Researcher: The target is a transcription elongation factor from Thermoprotei, possibly just one domain of it.

Target sequence: MGKVFLVGDSLGRRRRGRRIRPRPKRKLPEIFQCPRCGEETVSVSKDKKLGVIKVICSNCGLSYQFEPNPYLHPVDYYSRFIDKFEESATGGLSIESKKVST

Starting minibinder: SNEIIIIKRKIREIKRMIRIIKNIKKSIIKQIKELKKKNSKEIIYLERMYLELSIIRIILIRELIRLKRELRKAEAQNQ

Computed backbone of the complex, before any changes:
């Protein structure tokens, strides 16, 4: 993904009257909000033994697995985690795990 | 209730915006793959756009979670 994190530094500060307060660099979070329990406890990790990406809420246990893709950032796996939770809530009243691959 | 209808409408709108962002990000990845074959400097601008869209999507997801909680509260109060 290259150096996309540095881009945000230049966007919001060309105005008059700005102080010595530096602009914060834009950064994606490393821990995410769980759509089921609401806690900031969702993490994305690679299970090297199984060769999959696991997205797990450490508070309530909601979890899904995904196929690795070298072009995806952890936030993209979190987004897939949200998509899977939404599919489960819409389609299956008692069904919680479905296939997690594309 | 009118409140429940409004909340459901907002949820649909957020989901629509998230889907649009998802599709744009997929298109950006395809373009990055093509430009890497050409070793083009345009990749830097695409990576910047990808980051910005990822940040926006996180904000929308937080709003989606918030709205779904509001919906559960409103439905419980009407039951």
């Amino acid at each position: 993904m290259g150096k996309v994190f540095l881009v945000g530094d230049s966007l919001g500060r060309r105005r008059r009257g700005r102080r010595i307060r530096p602009r914060p660099k834009r950064k994606l979070p490393e821990i995410f909000q769980c759509p089921r329990c609401g806690e900031e406890t969702v993490s994305v990790s690679k299970d090297k033994k199984l060769g999959v990406i696991k997205v797990i809420c450490s508070n309530c246990g909601l979890s899904y697995q995904f196929e690795p893709n070298p072009y995806l950032h952890p936030v993209d796996y979190y987004s897939r985690f949200i998509d899977k939770f939404e599919e489960s809530a819409t389609g299956g009243l008692s069904i919680e795990s479905k296939k997690v691959s594309t | 209730s009118n409140e429940i209808i409004i909340i459901k409408r907002k949820i649909r709108e957020i989901k629509r915006m998230i889907r649009i962002i998802k599709n744009i990000k997929k298109s950006i990845i395809k373009q990055i793959k093509e430009l890497k074959k050409k070793n083009s400097k345009e990749i830097i601008y695409l990576e910047r756009m990808y980051l910005e869209l990822s940040i926006i999507r996180i904000i929308l997801i937080r709003e989606l979670i918030r709205l779904k909680r509001e919906l559960r509260k409103a439905e419980a109060q009407n039951q």

Modeller: All the structures and binding outcomes here are computed predictions, not measurements.

Researcher: Does I55F improve or worsen the starting design's binding?

Modeller: Neither; it is predicted to be neutral. In the binder's second helix, I55 rests against R26 in a target loop. Phenylalanine also reaches target K27 and L28, but binder I58 loses touch with target F32, so gain and loss may cancel. We keep isoleucine.

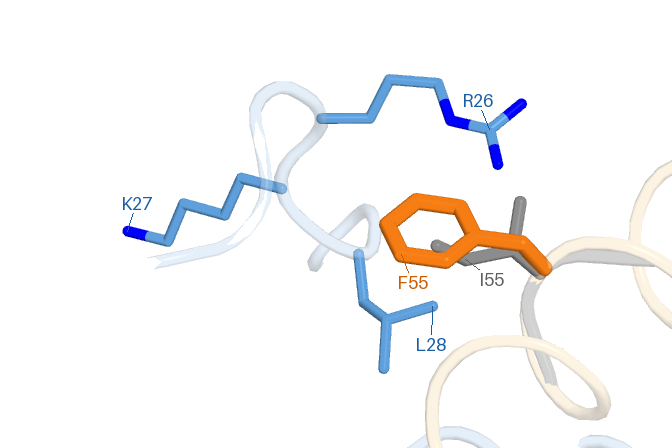
I55F beside target R26, K27 and L28, with the old binder overlaid on the new pose, the old side chain gray, the new one orange and target residues blue. These views use one predicted model apiece and draw its polar contacts as dashes; some don't hold up in repeat predictions, and the text doesn't count them.

Researcher: Does K15Y help, or is it a liability?

Modeller: It's a predicted liability. K15, in the binder's first helix, forms a salt bridge with E86 on a target helix. Tyrosine offers a hydrogen bond instead, and binder S54 parts from target L28. A neutral hydroxyl probably makes a poor substitute for the positive charge, so lysine stays.

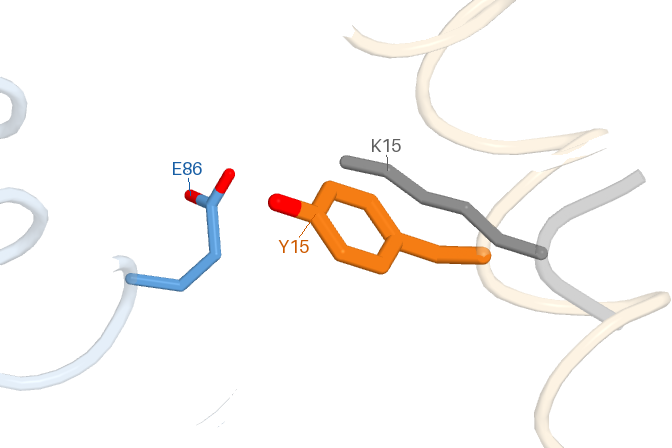
K15Y with target E86.

Researcher: Is binding enhanced by E52D?

Modeller: No, it is essentially unaltered in the prediction. The shorter acid preserves this second-helix salt bridge to target R26. The binder repositions, bringing its I55 against target L28 but its R48 near the like-charged R26. Either acid seems to serve, and the working design is unchanged.

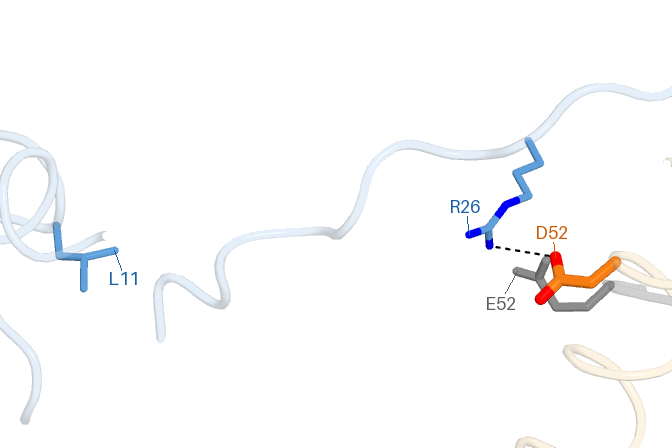
E52D with target L11 and R26.

Researcher: Would E47D together with Y50V hurt the binder's grip?

Modeller: Yes, the modelled grip is far weaker. Both lie in the second helix. Neither acid at 47 holds a steady contact, but Y50 hydrogen-bonds to target D76, which valine cannot do. The binder also moves, and its R69 loses a hydrogen bond to the backbone of target C37. I suspect the missing tyrosine, though this mutant doesn't separate the replacements. Both are dropped.

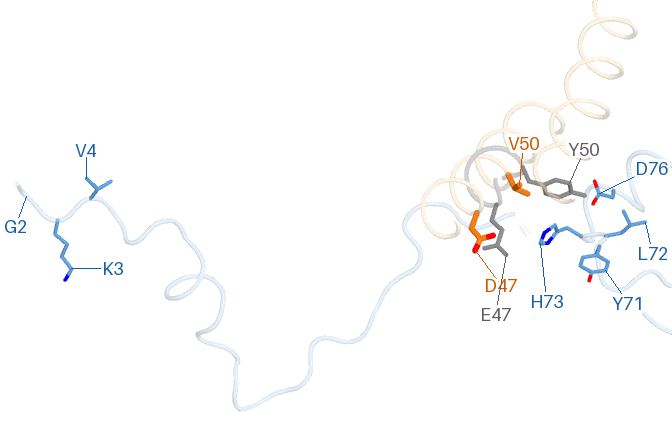
Y50V and E47D with target G2, K3, V4, Y71, L72, H73 and D76.

Researcher: Is the K25M mutant a worse binder than the working design?

Modeller: Yes, it is predicted to bind worse. The binder's K25, in the first helix, pairs with target D76, whereas uncharged methionine only grazes it. As the binder resettles, its K36 meets target Y71 and its S54 meets target V75, but the bridge from its K15 to target E86 breaks. The new contacts apparently cannot repay the lost charge pairing, so we keep lysine.

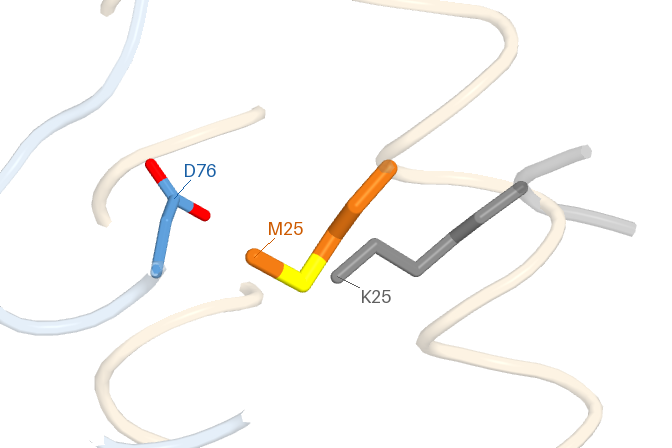
Binder K25M with target D76.

Researcher: Can you tell me whether I65F improves or worsens binding?

Modeller: It greatly worsens predicted binding. I65, in the second helix, nestles against Q33 and P35 in a target loop. With phenylalanine, no reliable bound arrangement emerges, so I can't describe new contacts. The ring may simply be too bulky here. Isoleucine stays.

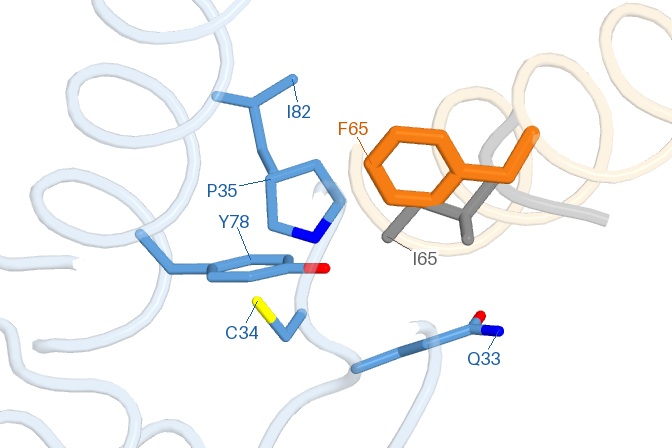
I65F with target Q33, C34, P35, Y78 and I82.

Researcher: Is R57K an improvement or a liability?

Modeller: A liability, by the prediction. From the second helix, R57 lies against target S79 and hydrogen-bonds to it. Lysine keeps the touch but trades that bond for a salt bridge to target D83. Binder S54 also leaves target L28, and binder R69 releases the backbone of target C37. The bond to S79 may be worth more than the new bridge. We don't adopt it.

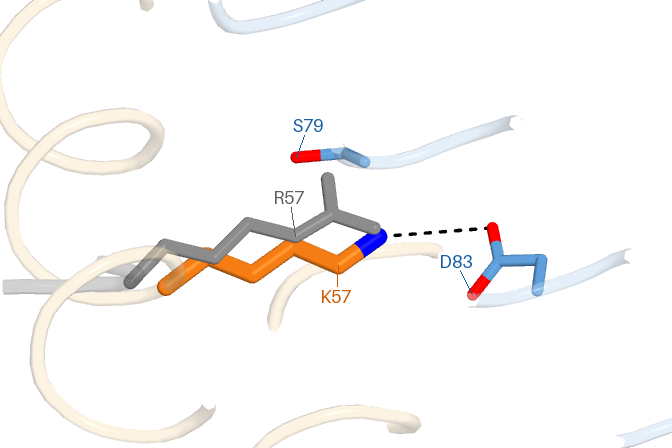
R57K with target S79 and D83.

Researcher: Does K22A enhance binding?

Modeller: No, computed binding is about the same. Alanine removes a salt bridge from the first helix to target D83 and makes no lasting contact of its own. That bridge seems dispensable, perhaps because water competes well for its charges. With nothing gained, K22 remains.

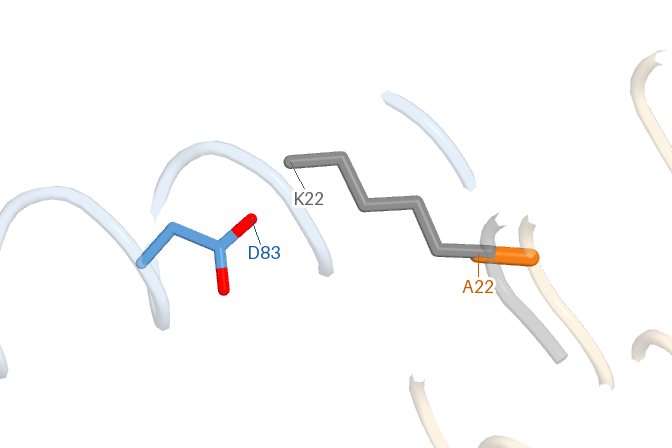
K22A with target D83.

Researcher: Would L51N hurt the grip on the target?

Modeller: No, it is expected to improve it. In the second helix, leucine lies against target L28. Asparagine keeps that contact, reaches the target's K25 and hydrogen-bonds to the backbone of target R26. A loop can leave backbone groups available, and a small amide suits them as leucine cannot, which plausibly explains the gain. L51N joins the working design.

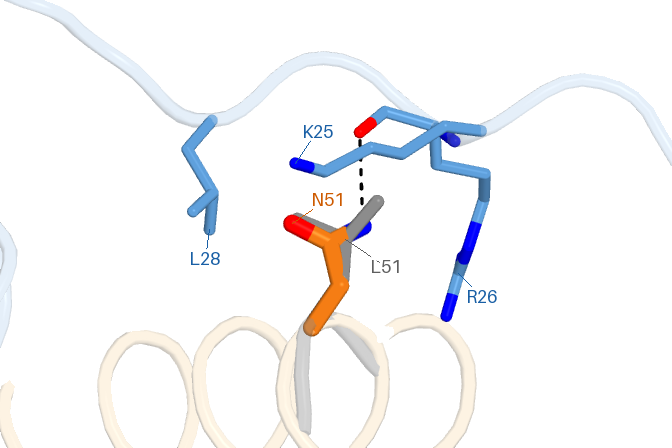
L51N with target K25, R26 and L28, the old binder overlaid on the new pose.

Researcher: With N51 in place, does I55F make a worse binder than the working design?

Modeller: No, it is predicted to bind about the same. Isoleucine now touches both R26 and L28 on the target, and phenylalanine covers the same residues. The extra bulk seems to add nothing, so I55 stays.

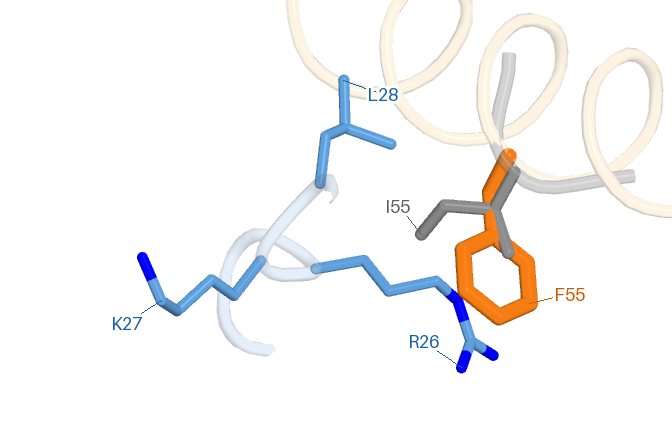
I55F in the N51 design, with target R26, K27 and L28.

Researcher: Does L64Y improve or worsen binding?

Modeller: It worsens it in the model. L64, in the second helix, only brushes target E86. Tyrosine presses against that glutamate and hydrogen-bonds to it, while the binder changes position. These added contacts don't explain the decline, though fitting the ring might disturb the wider interface. We keep leucine.

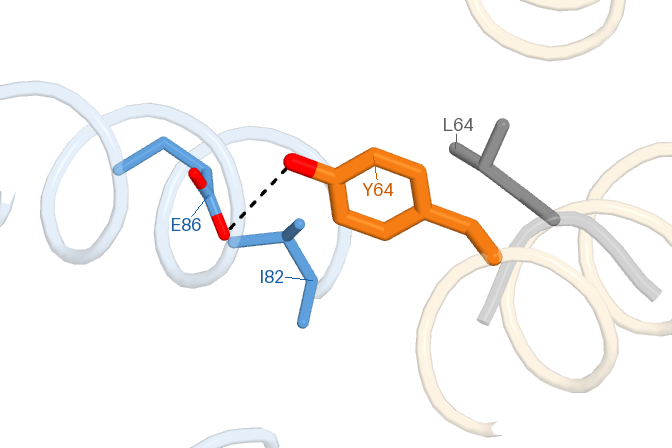
L64Y with target I82 and E86.

Researcher: Do K33I and K68R together improve binding, or are they a liability?

Modeller: They improve predicted binding. In the first helix, I33 lies against target Y71, as lysine did. In the second, R68 retains the salt bridge to target E86 but not lysine's close packing, and binder L64 now settles against E86. Isoleucine may suit the aromatic ring, or arginine's broad charged tip the carboxylate; I can't credit either alone. Both enter the working design.

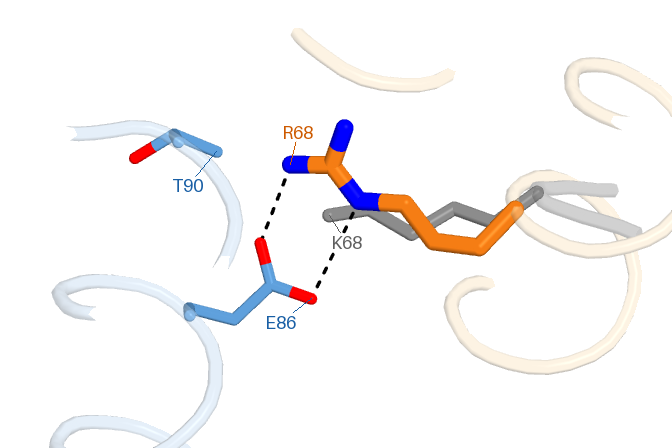
K68R with target E86 and T90.

Researcher: Is binding enhanced by R57E?

Modeller: Yes, the prediction has it enhanced. Glutamate keeps the hydrogen bond to target S79, despite sitting near the like-charged target D76. Binder K22 gains a hydrogen bond to S79 too, and binder I61 closes against that serine. The shorter side chain may let its neighbours approach while preserving the bond that lysine lost. Positive charge appears unnecessary at 57, and R57E is carried forward.

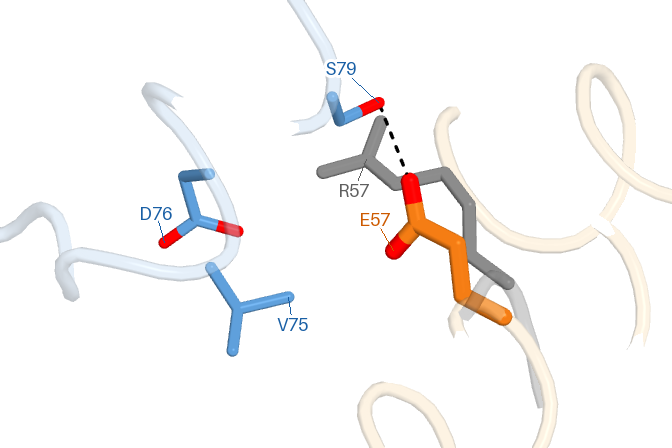
R57E with target V75, D76 and S79.

Researcher: Would K25Y combined with I29P hurt the grip?

Modeller: Yes, it is expected to weaken it greatly. Tyrosine gives up the salt bridge to target D76, only skimming D76 and S79. Proline loses isoleucine's contact with target Y71 and may distort the first helix, since it lacks a backbone amide hydrogen. Binder Y50 and E57 also draw away from D76, and binder I61 from S79. The lost bridge echoes K25M, but the blame can't be divided. Neither replacement is kept.

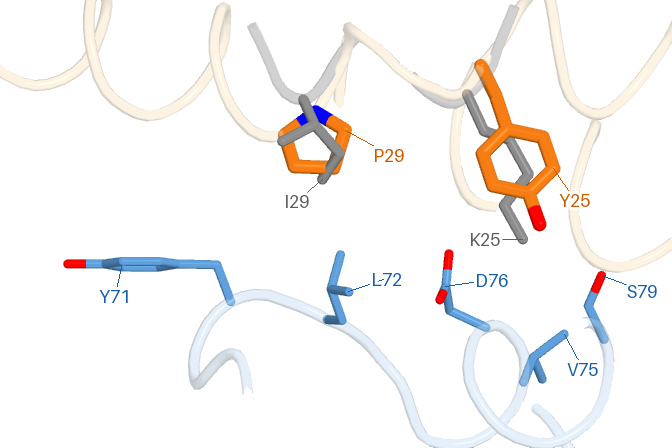
Binder K25Y and I29P with target Y71, L72, V75, D76 and S79.

Researcher: Does I33S leave us with a worse binder than the working design?

Modeller: No, modelled binding is about the same. Serine still touches target Y71, so a large hydrophobic side chain seems unnecessary here. That hints that K68R mattered more in the earlier pair, without establishing it. I33 stays.

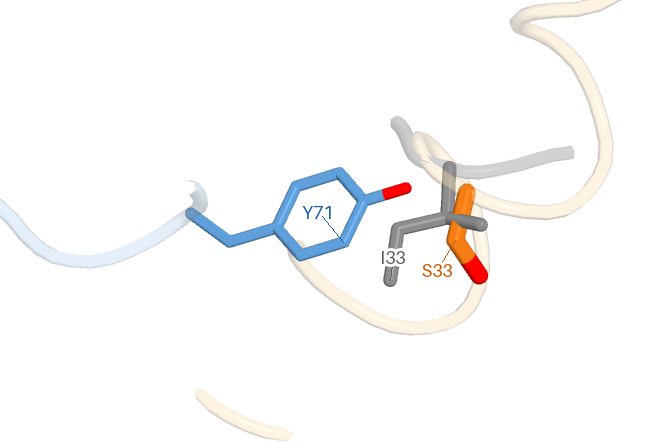
I33S with target Y71.

Researcher: Can you tell me whether Y45L improves or worsens binding?

Modeller: Neither; the prediction looks neutral. Y45, early in the second helix, has only a glancing contact with target R21, and leucine has no persistent partner. There was probably little to lose. We retain tyrosine.

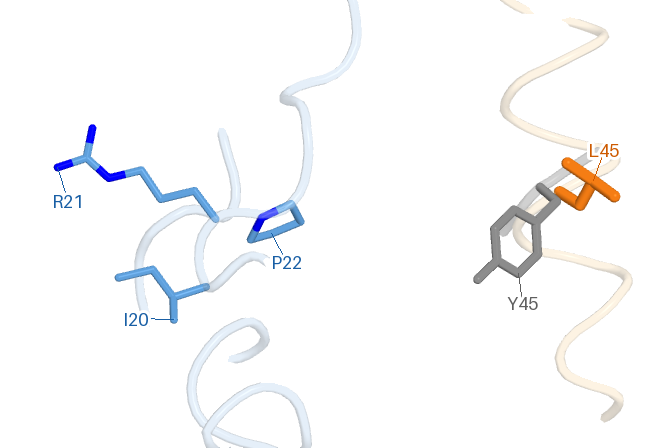
Y45L with target I20, R21 and P22.

Researcher: Does S54D improve binding, or is it a liability?

Modeller: It's a severe predicted liability. The small serine in the second helix fits against target L28 and V75. With aspartate, the model finds no trustworthy placement for the binder. Burying a larger, charged group against those hydrophobic residues would be costly, which is the likely cause. Serine stays.

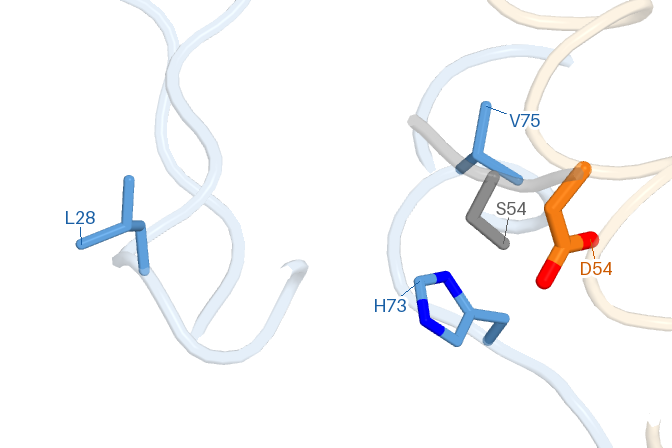
S54D with target L28, H73 and V75.

Researcher: Is binding enhanced in the E47L mutant?

Modeller: No, it is expected to be essentially unaltered. Glutamate and leucine both just skim the target's K25, so the acid seems to contribute little. This strengthens my suspicion of Y50V in the earlier pair, although aspartate at 47 is untested alone. We keep E47.

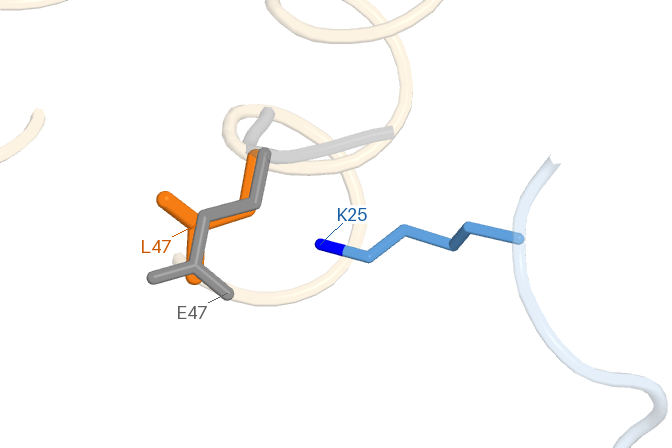
E47L with target K25.

Researcher: Would I55E hurt the binder's grip?

Modeller: No, predicted binding holds steady. Glutamate still lies against target R26 and L28 and adds a salt bridge to R26, while binder I58 gains contact with target F32 and Y78. However, binder E52 loses its own bridge to R26, and binder N51 loses both its backbone hydrogen bond and its contact with L28. It looks like an even exchange, so I55 remains.

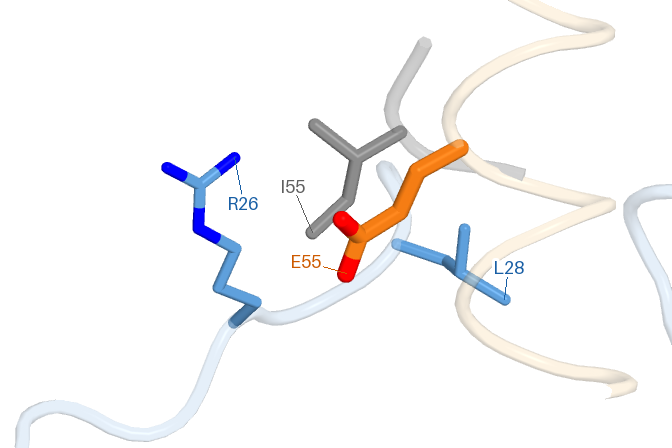
I55E with target R26 and L28.

Researcher: Which design comes out best overall?

Modeller: The one carrying K33I, L51N, R57E and K68R. It is predicted to bind far better than the starting design, with a confidently modelled interface.

Final sequence: SNEIIIIKRKIREIKRMIRIIKNIKKSIIKQIIELKKKNSKEIIYLERMYNELSIIEIILIRELIRLRRELRKAEAQNQ

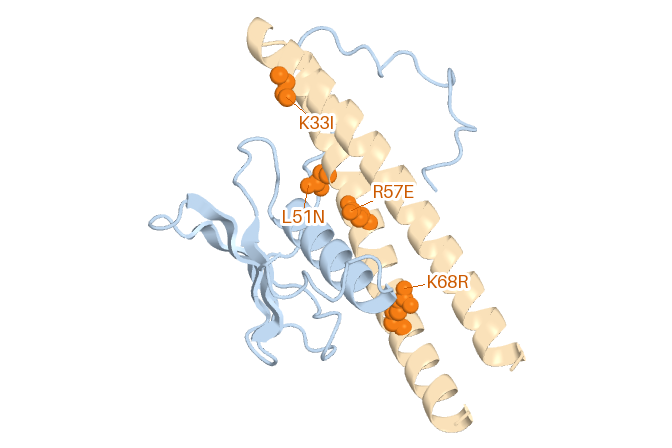
The final complex, with the target pale blue, the binder pale orange and side chains that differ from the start shown as orange spheres.

Researcher: What does this target want from a binder?

Modeller: Along the target's acidic helical surface, the predictions favor positive side chains at binder 15 and 68 for E86, and at binder 25 for D76, probably supported by the hydroxyl of binder Y50. At 57 they favor a hydrogen bond to target S79, with glutamate the best residue tried. Beside the target's basic loop, they favor asparagine at 51 for the backbone of R26, and accept either acid at 52.

Close packing comes from a small, uncharged residue at binder 54 against target L28 and V75, and isoleucine at 65 against target Q33 and P35. Binder I58 rests on target P29 and V75, binder I61 on target Y78, S79 and I82, and binder R62 pairs with target E40, though none of these is tested by replacement. Binder positions 22, 33, 45, 47 and 55 tolerate the single replacements tried.

The predictions argue against removing the charge at binder 15 or 25, and against aspartate at 54, lysine at 57, tyrosine at 64 or phenylalanine at 65. Valine at 50 and proline at 29 are suspect, though each is seen only in combination. An added salt bridge or hydrogen bond seems to help only when the surrounding fit survives.